Stepwise mutation of a minibinder against a Seriola interleukin

The target is an interleukin from Seriola, possibly a single domain of it, with the sequence: MEKFIWVAFWTVTLFTCLQANPIPIKESSIDLILNEVSCPSNSTFYTPPITTVGCIAAALECVMEELKGTAQEECEDPNARIEETVEFLEIQIQKLNITHASTNRSECDCETWSETPLSEFLKGTKFLLESYNLRNA

The starting binder has 65 residues: NPPGSPEYRREMREELIRILKRNIFRASRLIARLIRNGASIPAIISAIMLRITLMEMLEEAEAQD

All structures and outcomes described here are computed, and none has been measured in an experiment.

The first step is R26I+R33Y, both in the binder's first helix. R26 hydrogen-bonds to the backbone of target T44, rests against Y46 and forms salt bridges with E66 and E115, while binder R33 pairs with target E111. The result is a large predicted loss, and the variant cannot be placed reliably. Neither replacement carries a charge, so the loss of glutamate pairing is a likely cause.

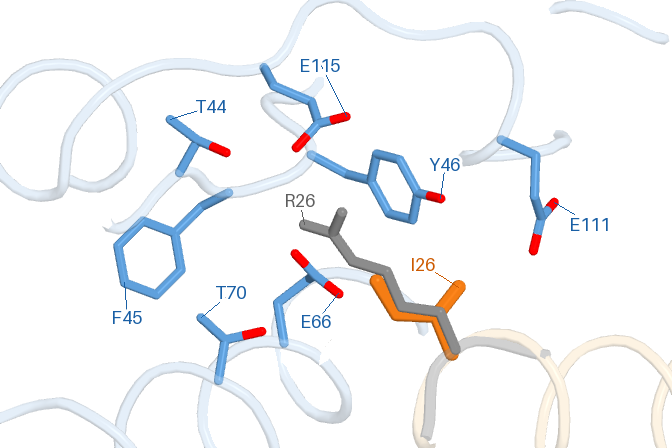
R26I overlaid on the earlier pose near target T44, Y46, E66 and E115, with the old side chain gray, the new one orange and target residues blue. Here and below, any dashes link polar atoms that lie close in one sampled model; some don't hold up in repeat predictions, and the text doesn't count them.

Next comes R18A+F25M, on the same helix. Binder R18 hydrogen-bonds to target N42 and lies against E74, and binder F25 covers target G69. Computed binding goes down sharply, leaving the docking uncertain. Alanine is probably too short to span N42 and E74, although the methionine may also contribute.

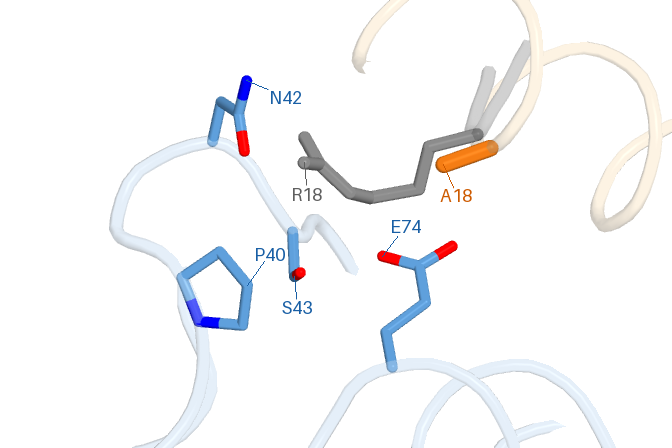
R18A superposed on the earlier pose, beside target N42 and E74.

R18L+R22K alters R18 again, along with the arginine one turn away. Binder R22 donates a hydrogen bond to the target's N42 backbone, touches T70 and pairs with E74. This variant ranks far worse and has no dependable binding mode. Lysine keeps the charge but may be unable to bridge loop and helix as arginine's forked end does; the leucine's share is unknown.

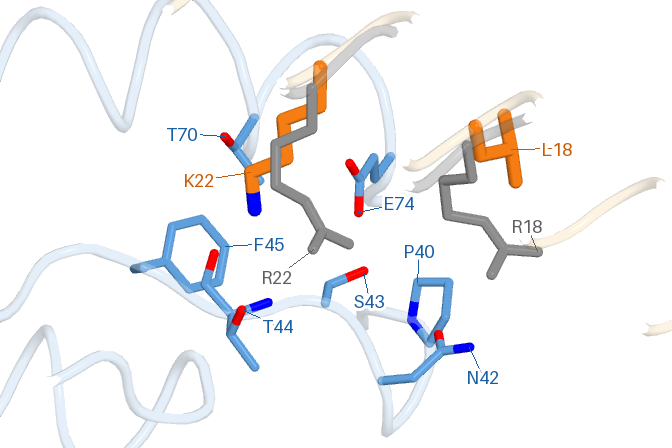
R18L+R22K on the earlier pose, with target N42, T70 and E74.

In N23L+F25R, binder N23 has no persistent partner, and F25 sits over target G69. Predicted affinity falls. The model is unsure where the binder lies, so contacts offer no explanation and neither mutation can be singled out.

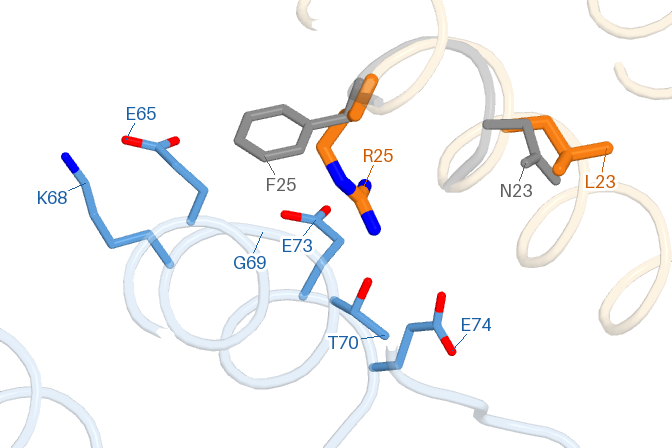
N23L+F25R near target G69, E73 and E74.

F25M+R29D replaces the ring over target G69 together with binder R29, which pairs with target E65 and E66 and hydrogen-bonds to the E65 backbone. A large predicted loss follows, with no trustworthy placement. An aspartate facing two glutamates would be expected to repel them, whatever the methionine does.

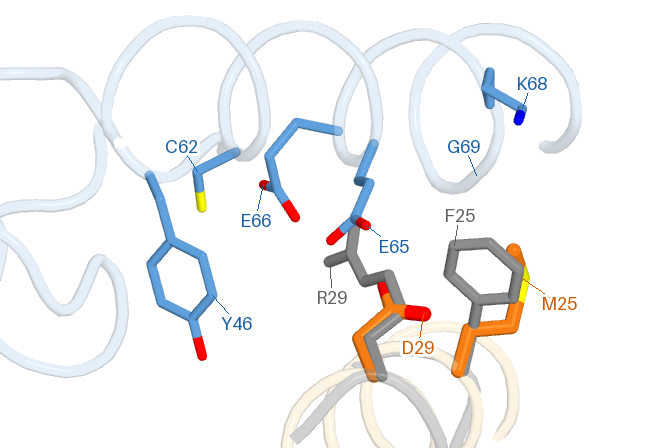
F25M+R29D mapped onto the earlier pose, facing target E65, E66 and G69.

R18M+L30K changes the arginine that meets target N42 and E74 and the leucine that leans on target E111. Computed binding goes up, and this variant becomes the running best. Binder M18 gives up the hydrogen bond but still lies against both partners, while K30 keeps the E111 contact and adds salt bridges to target D109 and E111. A long, flexible chain at 18 and a positive charge near those acids are both plausible benefits.

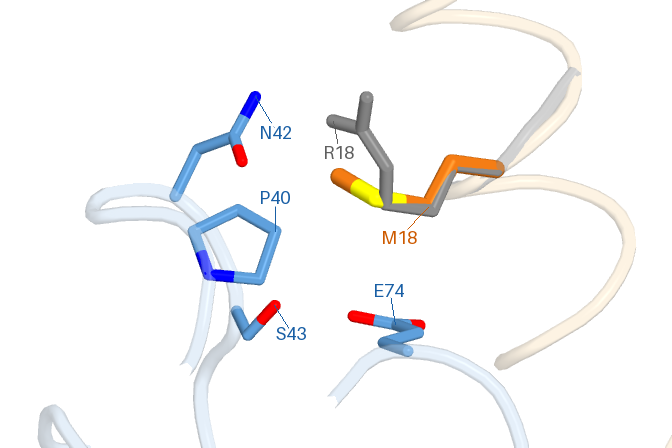
R18M beside target P40, N42, S43 and E74.

The following step is R22A+R33L. In the running best, binder R22 reaches target N42, S43, T44, T70 and E74, and R33 pairs with target E65 and E111. Predicted affinity falls steeply and the complex is poorly defined. Alanine and leucine can form neither salt bridges nor side-chain hydrogen bonds, which probably accounts for it.

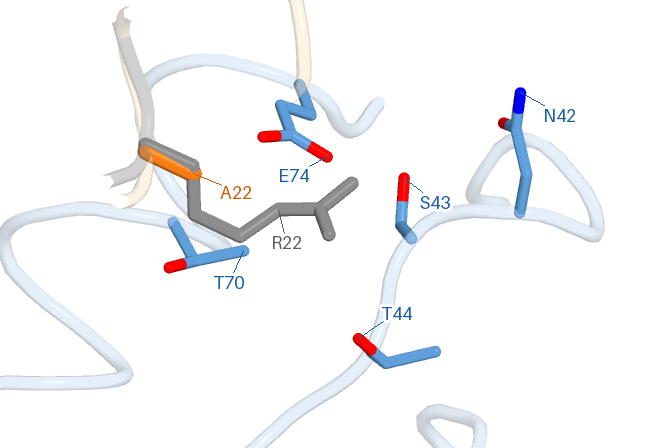
R22A set on the earlier pose, among target N42, S43, T44, T70 and E74.

E15R+K21R concerns binder E15, which hydrogen-bonds to target N42, and binder K21, which only grazes target E73. The ranking is essentially unchanged, and the running best is retained. R15 just brushes N42, and R21 finds no lasting partner. These positions appear peripheral, and extra positive charge seems of little use without an acid to pair with.

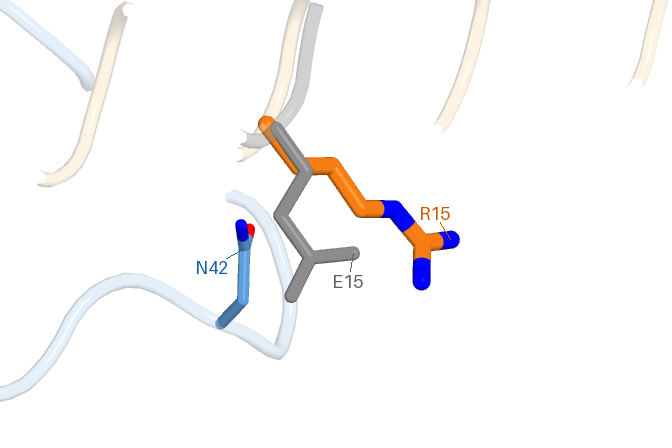
E15R next to target N42.

M18R+R26I restores the original arginine where M18 touches target N42 and E74, and replaces R26, the partner of target T44, Y46, E66 and E115. The variant ranks far worse, with its position unresolved. Since the starting design docks with arginine at 18, the loss of R26 is the likelier main cause.

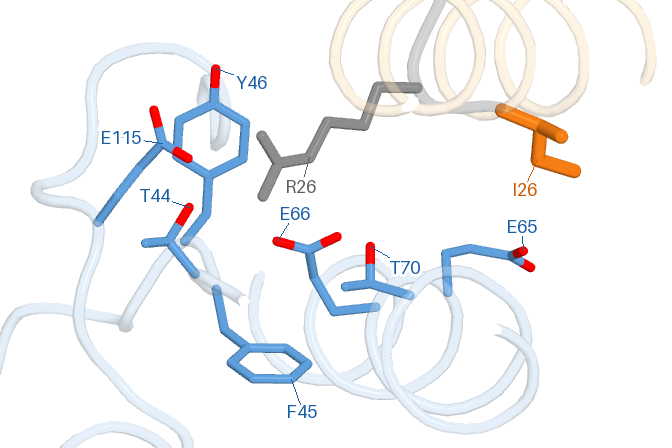
R26I with target T44, Y46, E66 and E115.

I19V+F25R acts on two binder residues that have no regular target contact in the running best. There is a predicted gain, and both mutations are carried forward. V19 remains out of contact, whereas R25 lies over target G69 and E73 and forms a salt bridge with E74; binder R33 lets go of target E65. The new pairing is a likely benefit, but F25R also appeared in a variant that ranked worse, so its value may depend on the other residues present.

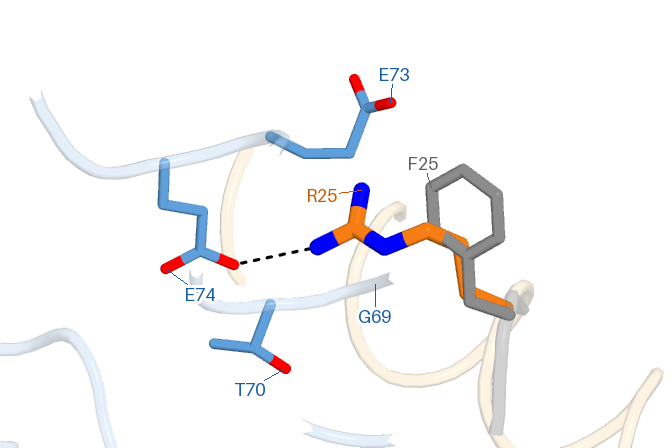
F25R alongside target G69, T70, E73 and E74.

R25Y+R33M exchanges the binder arginine spanning target G69, E73 and E74 and the one paired with target E111. Computed binding drops a long way, and no clear docking emerges. Both replacements are bulky but neutral, which suggests that size alone does not make up for the lost charges.

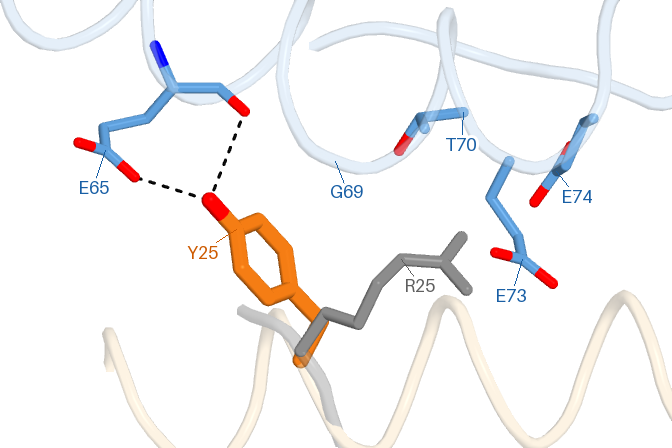
R25Y near target G69, E73 and E74.

R25H+R29K again alters the arginine over target G69, E73 and E74, this time with binder R29, which contacts target E65 and pairs with E66. The predicted loss is large and the placement doubtful. Histidine is shorter than arginine and mostly neutral, so it may miss E74, and lysine may cover E65 less well.

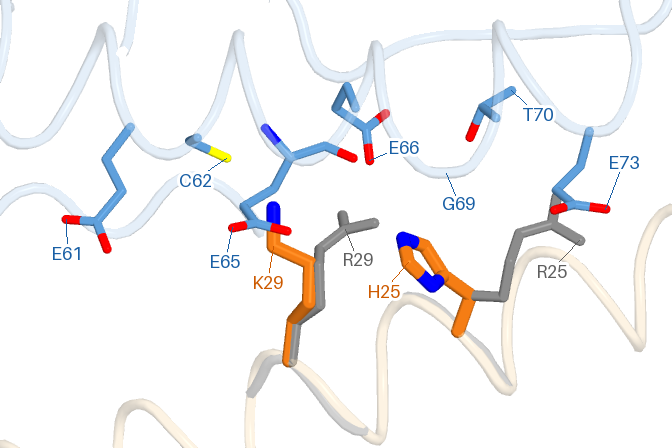
R25H+R29K overlaid on the earlier pose, opposite target E65, E66, G69 and E73.

R22G+R25K changes both binder arginines that pair with target E74, of which R22 also holds the target's N42 to T44 loop. Predicted affinity falls heavily, without a settled binding mode. Glycine removes the side chain and tends to loosen a helix, which could obscure any effect of the milder lysine mutation.

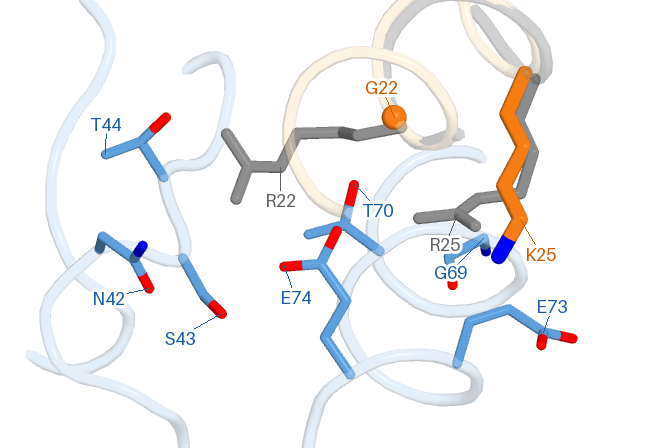
R22G+R25K on the earlier pose, with target N42, T44, E73 and E74.

In M18Y+R26N, the methionine lies against target P40, N42 and E74, and the arginine links target T44 and Y46 with E66 and E115. The design ranks far worse and cannot be docked with certainty. Asparagine lacks the reach and charge that R26 appears to need, so little can be concluded about tyrosine at 18.

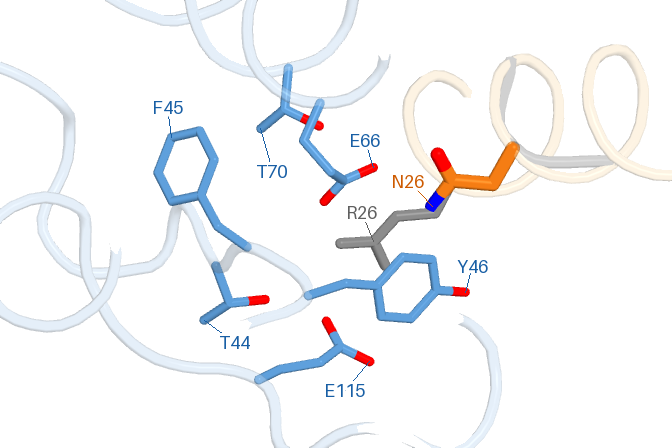
R26N superposed on the earlier pose, near target T44, Y46, E66 and E115.

M18S+K30N replaces that same methionine and binder K30, whose contact in the running best is with target E111. Computed binding goes down markedly, and the arrangement of the complex is unclear. Both new side chains are shorter and may fall short of the target, and position 30 also loses its charge.

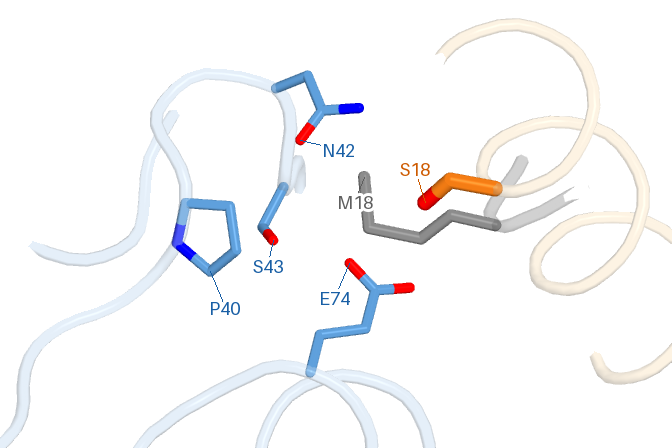
M18S beside target P40, N42 and E74.

L16R+R29Y involves binder L16, which makes no sustained target contact, and R29, which touches target E65, hydrogen-bonds to its backbone and pairs with E66. Predicted affinity rises, making this the running best. R16 stays clear of the target. Y29 rests on E65 without the polar bonds, and binder R33 regains its salt bridge to that glutamate. The ring may cover E65 while leaving its charge to R33, though an indirect contribution from R16 is possible.

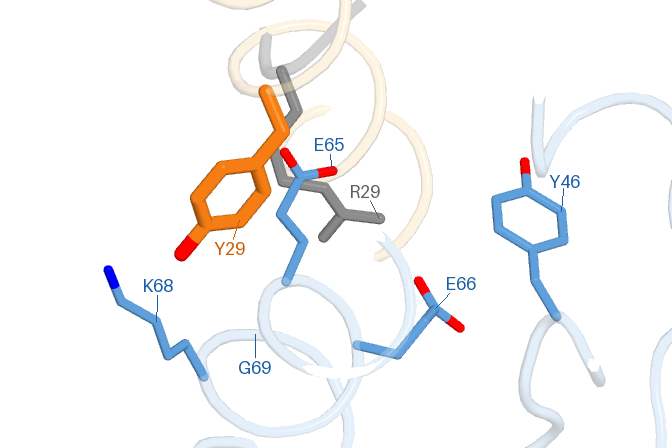
R29Y with target Y46, E65, E66 and G69.

M18N+R25N puts asparagines in place of the methionine on target N42 and E74 and the arginine on target G69, E73 and E74. The outcome is a predicted loss. Binder N18 only skims E74 and N25 only skims E73, with the salt bridge from position 25 gone. Both sites appear to need more length.

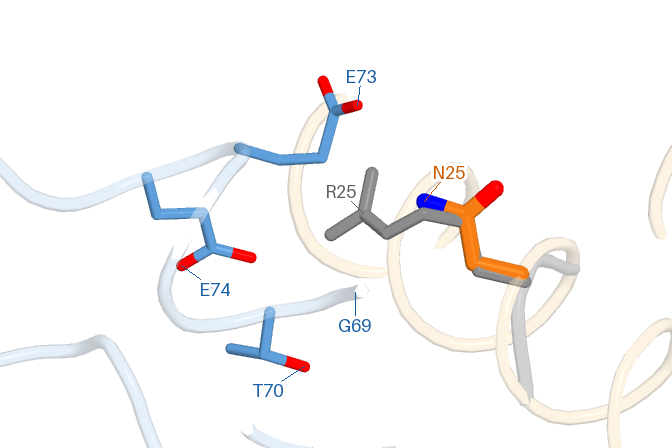
R25N facing target G69, E73 and E74.

Y29W+K30Y changes the binder residues resting on target E65 and E111, respectively. This variant ranks far worse. W29 spreads over target E61, C62, E65 and C110, and Y30 still meets E111, but binder R33 loses its bridge to E65. Broader contact thus brings no predicted advantage here, perhaps because the larger ring displaces R33 or because position 30 is no longer charged.

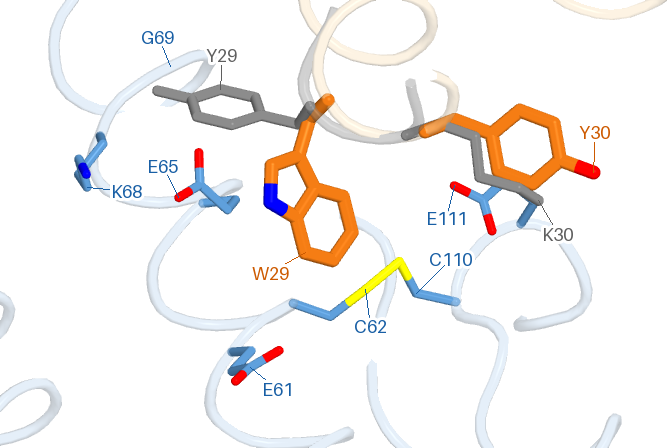
Y29W+K30Y among target E61, C62, E65, C110 and E111.

R22N+R26K mutates the two binder arginines that hydrogen-bond to the target loop at N42 and T44, with R22 also pairing with target E74 and R26 with E66 and E115. Predicted affinity falls substantially, and no reliable complex is obtained. A retained charge at 26 is not enough in this combination, consistent with arginine's reach and multiple hydrogen-bond donors mattering at one or both sites.

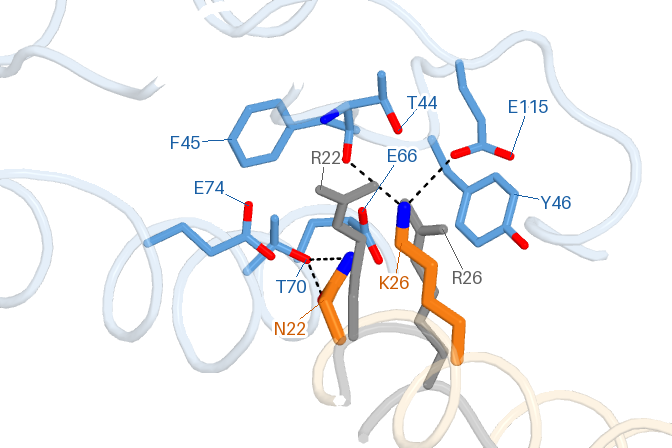
R22N+R26K mapped onto the earlier pose, with target T44, Y46, E66, E74 and E115.

The overall best carries L16R+R18M+I19V+F25R+R29Y+L30K, ranks far better than the start and has a confidently predicted interface. Its sequence is: NPPGSPEYRREMREERIMVLKRNIRRASYKIARLIRNGASIPAIISAIMLRITLMEMLEEAEAQD

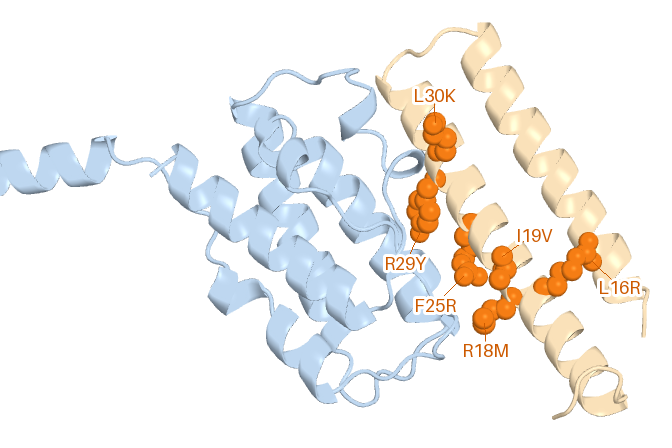
The final complex, with the target pale blue, the binder pale orange and side chains that differ from the start as orange spheres.

Against this target, the predictions favor a helix that presents long, positive side chains to a glutamate-rich surface and its neighboring loop. Binder R22 and R26 appear central, each joining backbone hydrogen bonds in that loop to salt bridges, with target E74 for R22 and E66 and E115 for R26. Binder R25 adds to the E74 pairing, R33 engages target E65 and E111, and R36, never varied, pairs with target E61. The favored supporting residues are methionine at 18 against target N42 and E74, tyrosine at 29 on E65 and lysine at 30 beside E111.

The predictions argue against replacing binder R22, R26 or R33, using short side chains at 18 or 25, placing an acid at 29, or combining tryptophan at 29 with tyrosine at 30. No variant that swaps an interface arginine for lysine ranks well either. Because every step changes two residues, these preferences for individual positions remain inferences.